# Fitting a minibinder to an archaeal glycosyltransferase

The target is a predicted glycosyltransferase from Archaea, possibly a single domain of it.

Target sequence: MDDVTFMIPAYNEEESIGALLDRIMMLYPDAEIIVVDNNSSDRTAEIAASRGVRVIFEGRQGKTNAMLAAFMNVRTEYAIMMDADCTYPPEDSAHLIDVLKGRGADVVLGSRLKGDVEDGAISRLNRIGNRILSLTATILYHPVSDVCTGHWAFRRRAIDYLVDVGLRYPGFELEAEMFSKLARSDLRIVEVPISYRRRSDEPKLSSLSDGFKIFRTLLMGRLKG

Starting binder: MTRKEIVKEKMIDILKEAYPDMSDEEAEKIIEKIRKSGKNPKSQKKLMKFISKVFGKDIAKFLDLLIDELSKKGDDALKLMWYYFAFLSLL

The two are predicted to dock like this:
């Protein structure tokens, strides 16, 4: 894993970021870690810095802005994106990298909907919504079971491609926008099952409004091709 | 597997998530009915009205532009779009 960078966008994750970083460092002591502090108002950046990992500040709020900052700073051949909220077990990251290396893939997505989801980690309404959005992506672009997944593995050339073509939508649209641009490229996308765990606190997502934004992003990506 | 077959499989998954007691045979019958409905021009007009009501006029206007663009580039994507919208109208 010395050829892998973990890219962790974080906004107000003081309760989870320390435990996540400790687990990554225990499992993958040779991996590089970049935390992007997306202008947190709590102790997120302080806690990350106390673990000795690289912390980058991105003042423009939005997961897309944080991830672009991380992409620009990755120097390894491979990288992992994962959320800072401990819902994506870092144990699965090794499998994503193995598939990336072994199957000639440029991007590997971790599908929660094909995997082992802890009871209560995704509401029934959100599972239906995620399947509907993934079906939208399948119709418009490329087969995918979980387009909204937050656990991604990248080969460096996929990162370079995304930086080159750019990412426009700052919010929850990031994954859909990345998928739409990667699916229209010559890069190879593979999807594998992953585990998913409950958050310790309630998600603050307005699923109807955010779902419409994601849906719109998928449609716009098809037109703007 | 063709894209059409993948889309059908995913629709069945959604139906069984929404209606856990639904059999595969029941889901397949619903899917076939939706597929036939999505090919009908009169049903397509009703579906665009439904989309405007549920998703808003801005999304409906954008879909009109997308449909025009897909018509220029290929039939299969447009057929899948109508099939999909018929499916969404039942949820």
């Amino acid at each position: 894993m010395d050829d892998v960078t973990f890219m962790i966008p974080a906004y107000n994750e003081e309760e989870s970021i320390g435990a996540l970083l400790d687990r990554i460092m225990m499992l993958y002591p040779d991996a590089e870690i970049i935390v992007v502090d997306n202008n947190s108002s709590d102790r997120t950046a302080e806690i990350a810095a106390s673990r000795g990992v690289r912390v980058i500040f991105e003042g423009r709020q939005g997961k897309t802005n944080a991830m672009l900052a991380a992409f620009m700073n990755v120097r390894t051949e491979y990288a992992i994106m994962m959320d800072a909220d401990c819902t994506y077990p870092p144990e699965d990251s090794a499998h994503l990298i193995d598939v990336l290396k072994g199957r000639g893939a440029d991007v590997v997505l971790g599908s929660r909907l094909k995997g082992d989801v802890e009871d209560g980690a995704i509401s029934r309404l959100n599972r239906i919504g995620n399947r509907i959005l993934s079906l939208t992506a399948t119709i418009l672009y490329h087969p995918v079971s979980d387009v909204c997944t937050g656990h991604w593995a990248f080969r460096r050339r996929a990162i370079d491609y995304l930086v080159d073509v750019g990412l426009r939508y700052p919010g929850f649209e990031l994954e859909a926008e990345m998928f739409s641009k990667l699916a229209r490229s010559d890069l190879r996308i593979v999807e594998v099952p992953i585990s998913y765990r409950r958050r310790s606190d309630e998600p603050k997502l307005s699923s109807l409004s955010d779902g419409f934004k994601i849906f719109r992003t998928l449609l716009m990506g098809r037109l703007k091709g | 597997m063709t894209r059409k077959e993948i889309v059908k499989e995913k629709m069945i998954d959604i139906l069984k998530e929404a209606y856990p007691d639904m059999s595969d045979e029941e889901a397949e019958k619903i899917i076939e009915k939706i597929r036939k409905s999505g090919k009908n021009p009169k049903s397509q007009k009703k579906l665009m009205k439904f989309i405007s009501k549920v998703f808003g006029k801005d999304i409906a206007k954008f879909l009109d532009l997308l449909i025009d663009e897909l018509s220029k580039k290929g039939d299969d994507a447009l057929k899948l779009m109508w099939y999909y919208f018929a499916f969404l109208s039942l949820l």

All structures and outcomes here are computed predictions, not measurements.

## The first helix and its neighbors

Problem: In step 1, binder Lys10 rests on target Leu135 and Thr138 and hydrogen-bonds to the Val144 backbone, while binder Asp13 grazes target Arg131. What does p.Lys10Asn/p.Asp13Trp do?

Solution: Predicted binding is essentially unchanged, so the starting design stays. Asn10 gives up target Thr138 and Val144 but hydrogen-bonds to Arg131, while Trp13 lies against target Arg127 and Arg131. Gains and losses may cancel.

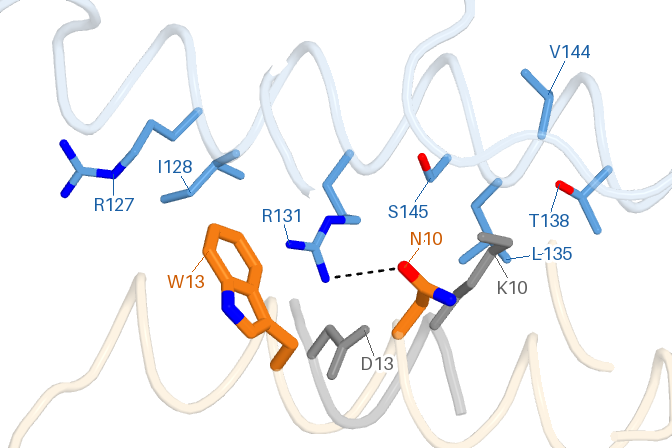
Close-up of p.Lys10Asn/p.Asp13Trp near target Arg127, Arg131 and Leu135, with old side chains gray, new ones orange and target residues blue. Only one of the repeated predictions is pictured each time, with dashes for its possible hydrogen bonds; the text counts only contacts that most of the models share.

Problem: Binder Arg3 hydrogen-bonds to the target's Ile139 backbone, Glu17 forms salt bridges with target Arg127 and Arg131, and Tyr84 hydrogen-bonds to target Ile132 and Thr136. How does p.Arg3Trp/p.Glu17Tyr/p.Tyr84Asn fare?

Solution: The predicted loss is large, with no reliable placement of the binder. Losing the salt bridges and much of the bulk at position 84 may both matter.

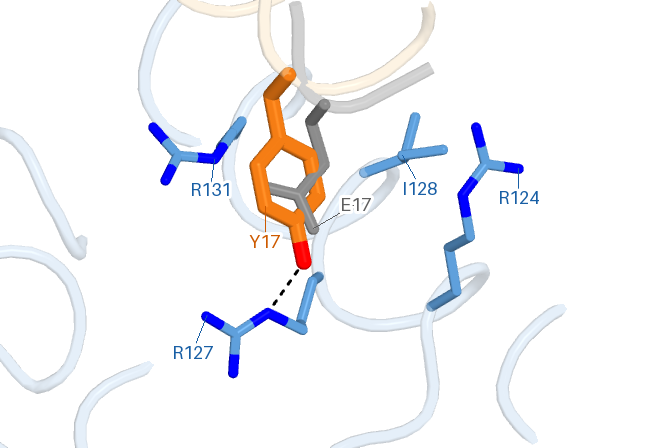
The p.Glu17Tyr replacement beside target Arg124, Arg127 and Arg131.

Problem: Binder Ile14 sits against target Arg131, Ile132 and Leu135, the Ala18 backbone hydrogen-bonds to target Arg124, and Leu88 touches target Ile132. What follows from p.Ile14Val/p.Ala18Gly/p.Leu88Trp?

Solution: Predicted binding is sharply reduced, and the binder's position becomes uncertain. Valine offers less surface, glycine can loosen a helix and tryptophan may crowd its neighbors. Any could contribute.

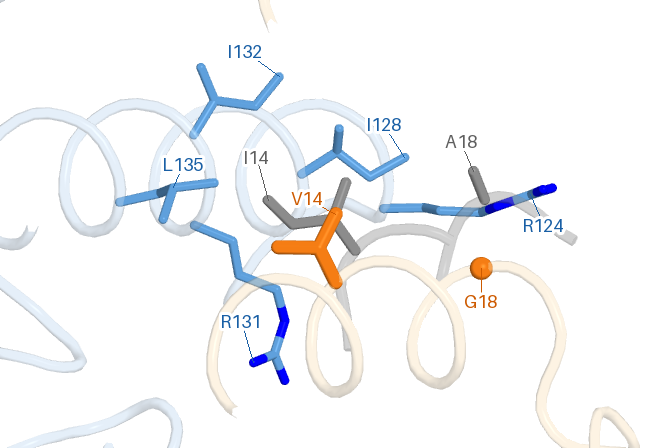
The p.Ile14Val/p.Ala18Gly replacements, overlaid on the earlier pose near target Arg124, Ile132 and Leu135.

Problem: Binder Met81 just brushes target Ile139 and Leu140. What happens when it changes along with Arg3 and Ile14, which meet target Ile139 and Leu135 respectively, in p.Arg3Trp/p.Ile14Trp/p.Met81Trp?

Solution: Another large predicted loss follows, without a dependable model of the complex. The bulky rings may not fit. The starting sequence remains the best design so far.

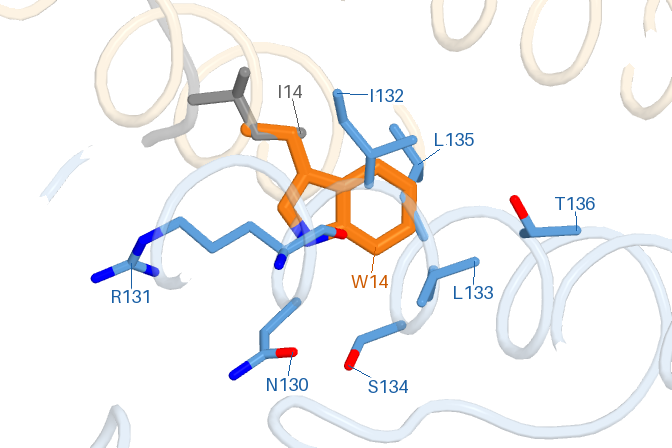
The p.Ile14Trp replacement, overlaid on the earlier pose near target Arg131, Ile132 and Leu135.

## The third, fourth and fifth helices

Problem: Binder Asn40 has no lasting target contact, Phe55 touches target Phe212, and Tyr84 covers target Leu135, Thr136 and Ile139 besides making its hydrogen bonds. What does p.Asn40Asp/p.Phe55Met/p.Tyr84Leu bring?

Solution: Predicted binding is improved, making this the best design so far. Asp40 stays clear of the target, Met55 still meets target Phe212, and Leu84 covers the same patch without hydrogen bonds. That largely nonpolar surface may suit leucine, though the credit cannot be divided.

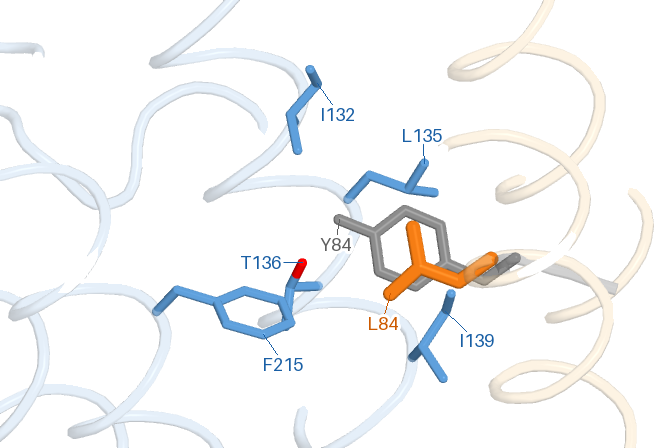
The p.Tyr84Leu replacement facing target Leu135, Thr136 and Ile139.

Problem: Binder Tyr19 scarcely reaches target Arg124, and Leu70 leans on target Arg222. What is the effect of p.Tyr19Phe/p.Leu70His?

Solution: Predicted binding is reduced, and both are dropped. Phe19 remains marginal, His70 hardly meets target Arg222, and binder Asp75 loses its salt bridge to that arginine. Disturbing this edge is a plausible cause.

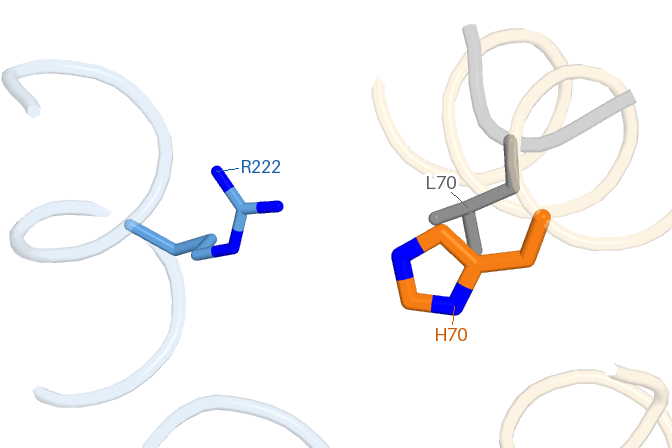
The p.Leu70His replacement beside target Arg222, with the old binder overlaid on the new pose.

Problem: Binder Phe62, in the fourth helix, lies on target Met220 and Leu223. How does p.Phe62Ile compare?

Solution: This single replacement gives a predicted gain and joins the best design so far. Ile62 contacts target Arg216, Leu219 and Met220. Binder Asp58 gains a salt bridge to target Arg216, and binder Ile59 reaches target Phe215. The smaller side chain probably lets the helices settle together better.

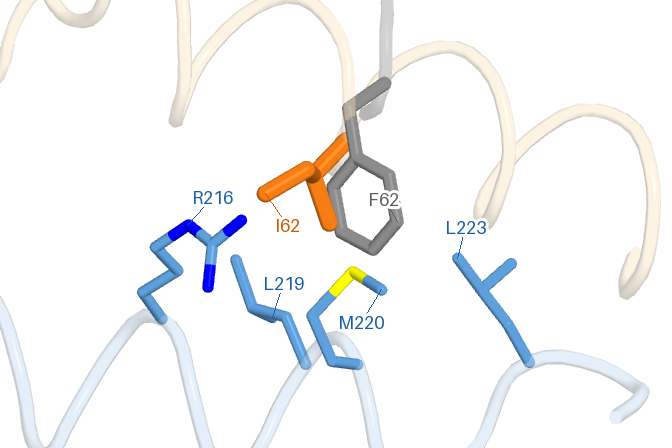
The p.Phe62Ile replacement among target Arg216, Leu219, Met220 and Leu223.

## The hydrophobic center and its borders

Problem: Binder Ile14 and Leu88 both touch target Ile132, while Asp58 pairs with target Arg216. What comes of p.Ile14His/p.Asp58His/p.Leu88Ile?

Solution: Predicted binding falls steeply, leaving no trustworthy pose, and the variant is discarded. Likely liabilities are a polar ring on a greasy patch and the removal of the charge facing target Arg216.

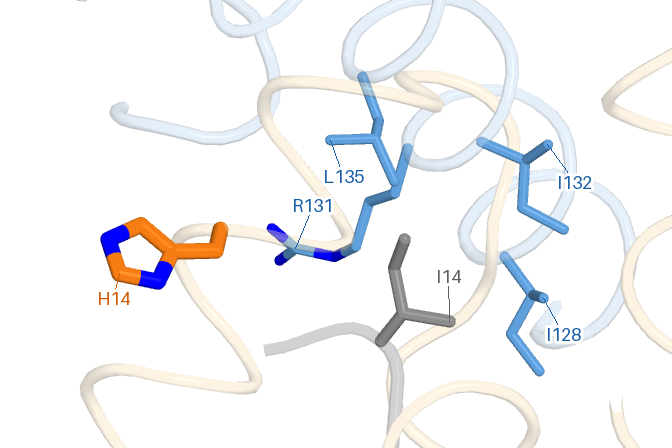
The p.Ile14His replacement, overlaid on the earlier pose near target Arg131, Ile132 and Leu135.

Problem: Binder Glu17 pairs with target Arg127, and Leu70 now only skims target Arg222. How does p.Glu17Asp/p.Leu70Phe turn out?

Solution: A large predicted loss rules it out. Yet Asp17 pairs with both target Arg127 and Arg131, and Phe70 contacts target Leu140 and Arg222. These contacts do not explain the drop, although binder Asp75 again loses its salt bridge and Met55 leaves target Phe212.

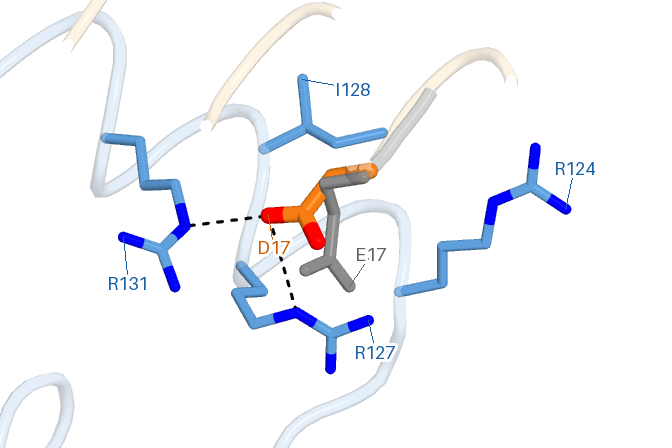
The p.Glu17Asp replacement near target Arg124, Arg127 and Arg131.

Problem: Binder Ala18 meets target Arg124 through its backbone, and Leu84 covers target Leu135, Thr136 and Ile139. What does p.Ala18Leu/p.Leu84Pro do?

Solution: Predicted binding is reduced, so neither is kept. Leu18 adds contact with target Ile128 and Pro84 retains its partners, but the binder's Asp58 salt bridge disappears. Proline may distort the fifth helix and shift the interface.

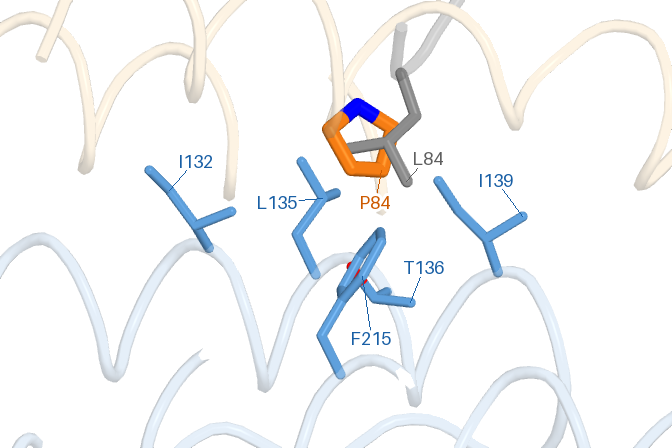
The p.Leu84Pro replacement facing target Leu135, Thr136 and Ile139.

Problem: Binder Arg3 hydrogen-bonds to the target's Ile139 backbone, Ile59 touches target Phe212, Phe215 and Arg216, and Met81 rests on target Ile139 and Leu140. Where does p.Arg3Phe/p.Ile59Lys/p.Met81Phe lead?

Solution: It leads to a heavy predicted loss and is set aside. Phe3 touches target Thr138 and Ile139 without the hydrogen bond, Lys59 keeps only target Phe212, and Phe81 moves to target Leu219. Lysine may also repel target Arg216, which loses its salt bridge to binder Asp58.

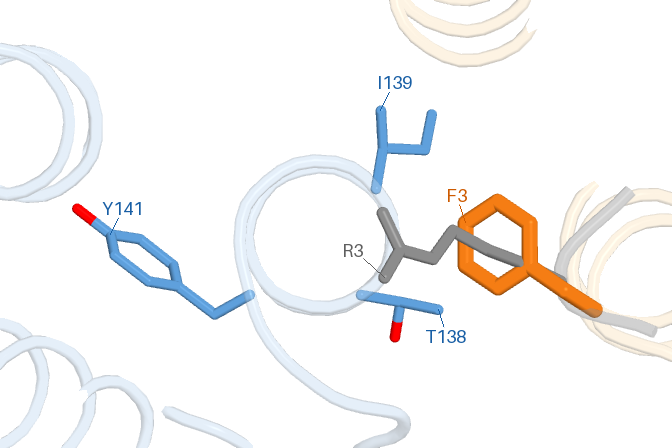
The p.Arg3Phe replacement near target Thr138, Ile139 and Tyr141.

Problem: Binder Lys10 contacts target Leu135, Thr138 and the Val144 backbone, while Phe85 grazes target Phe215. What results from p.Lys10Gln/p.Phe85Leu?

Solution: Predicted binding improves, and this becomes the best design so far. Gln10 keeps lysine's contacts and adds a hydrogen bond to target Thr138. Leu85 makes no consistent target contact, while binder Leu66 gains target Leu140. Glutamine seems to have the reach that asparagine lacked in step 1, but Leu85 could be helping indirectly.

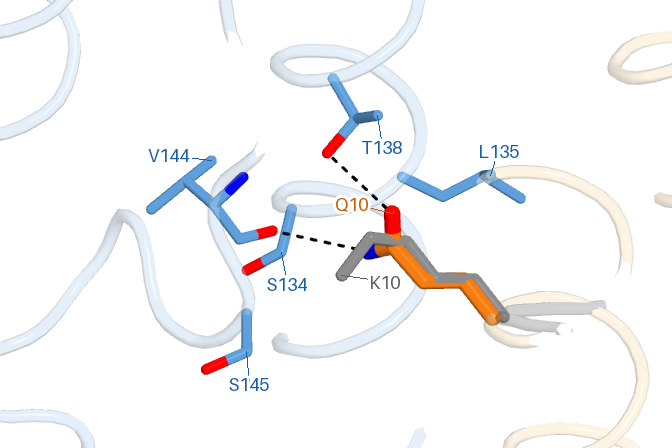
The p.Lys10Gln replacement beside target Leu135, Thr138 and Val144.

## The arginine-rich rim

Problem: Binder Asp58 forms a salt bridge with target Arg216. What does the longer side chain of p.Asp58Glu do?

Solution: Predicted binding stays about level, so Asp58 remains. Glu58 makes the same salt bridge, suggesting that charge matters more than length here.

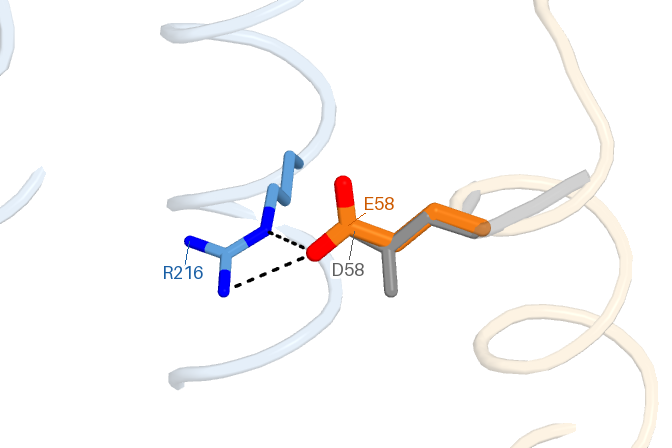
The p.Asp58Glu replacement beside target Arg216.

Problem: Binder Ala18 has its backbone hydrogen bond to target Arg124, and Glu69 makes glancing contact with target Leu223. How does p.Ala18Val/p.Glu69Lys fare?

Solution: There is no clear predicted gain or loss, and neither is adopted. Val18 adds contact with target Ile128, and Lys69 hydrogen-bonds to the backbone of target Arg222, Leu223 and Gly225. Such peripheral contacts may add little over solvation by water.

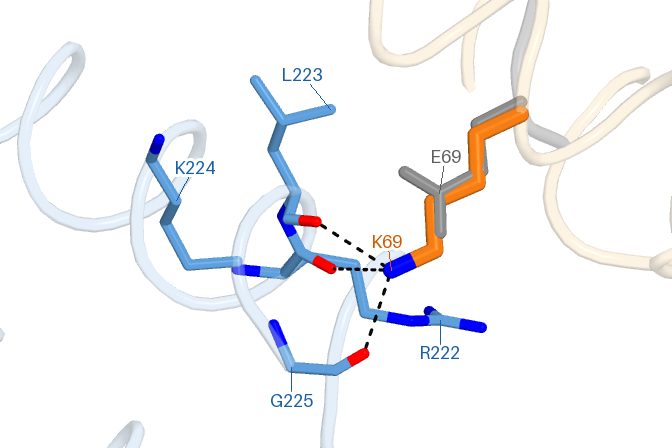
The p.Glu69Lys replacement near target Arg222, Leu223 and Gly225.

Problem: Binder Ala77 lies just within reach of target Ile139. What happens with p.Ala77Leu?

Solution: Predicted binding is reduced, so alanine stays. Leu77 contacts target Ile139 and Arg222, but binder Asp75 loses its salt bridge to Arg222, and binder Leu66 loses target Leu140. The added bulk probably displaces better interactions.

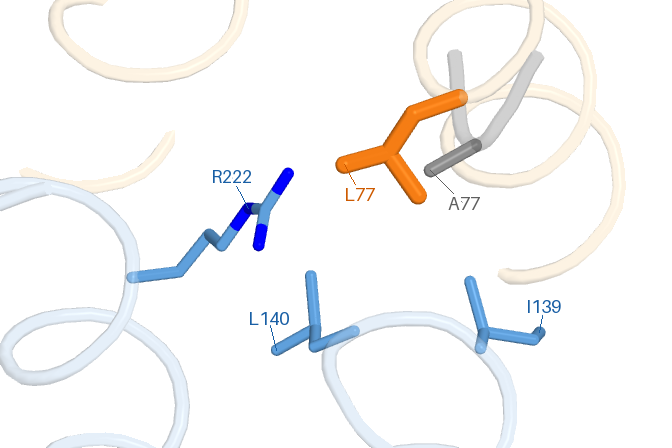
The p.Ala77Leu replacement among target Ile139, Leu140 and Arg222.

Problem: Binder Glu17 pairs with target Arg127 and Arg131, the Ala18 backbone hydrogen-bonds to target Arg124, and Leu91 brushes target Ile132. What does p.Glu17Ile/p.Ala18Asp/p.Leu91Glu give?

Solution: The predicted loss is large, and the best design so far stands. Ile17 touches the arginines without pairing, Asp18 forms a salt bridge with target Arg124, and Glu91 has no stable target contact. The new salt bridge apparently cannot offset those lost from binder Glu17 and, farther away, Asp58.

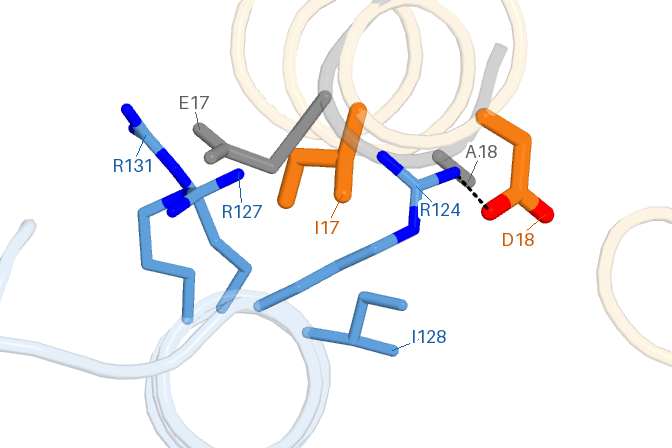
The p.Glu17Ile/p.Ala18Asp replacements near target Arg124, Arg127 and Arg131.

## What this target wants

The best design overall comes from step 12 and carries p.Lys10Gln/p.Asn40Asp/p.Phe55Met/p.Phe62Ile/p.Tyr84Leu/p.Phe85Leu. Its interface is confidently modelled, and its predicted binding is far better than at the start.

Final binder: MTRKEIVKEQMIDILKEAYPDMSDEEAEKIIEKIRKSGKDPKSQKKLMKFISKVMGKDIAKILDLLIDELSKKGDDALKLMWYLLAFLSLL

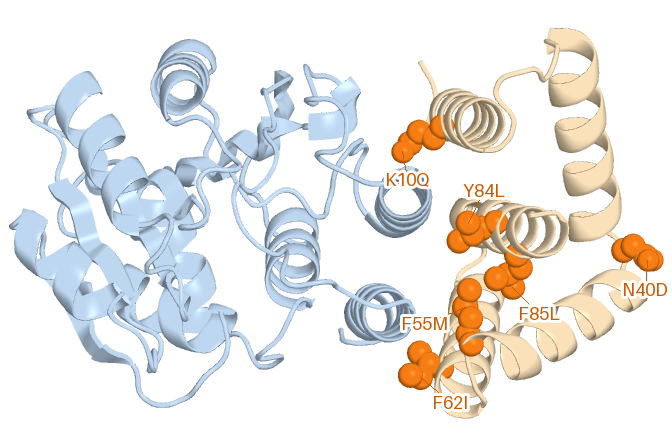
The whole final complex, with the target pale blue, the binder pale orange and side chains that differ from the start as orange spheres.

The predictions favor medium-sized nonpolar side chains across two target surfaces. Binder Val7, Ile14, Met81, Leu84 and Leu88 cover the stretch from target Ile132 to Leu140. Binder Met55, Ile59, Ile62 and Leu66 follow the helix from target Phe212 to Leu223, with isoleucine at position 62 the one gain traced to a single replacement.

Around these, the models favor hydrogen-bond donors at binder positions 3 and 10, with Gln10 reaching target Thr138 and Val144. They also favor acids facing the target's arginines: Glu17 for Arg127 and Arg131, aspartate or glutamate at 58 for Arg216, and Asp75 for Arg222.

The predictions argue against extra bulk at binder position 77 and, less firmly because these changes came in groups, against replacing Ile14 or Glu17, aromatic rings at 3 or 70, lysine at 59 and proline at 84. Above all, they favor keeping the salt bridges to target Arg216 and Arg222, since variants that lose either do worse even when they add contacts elsewhere.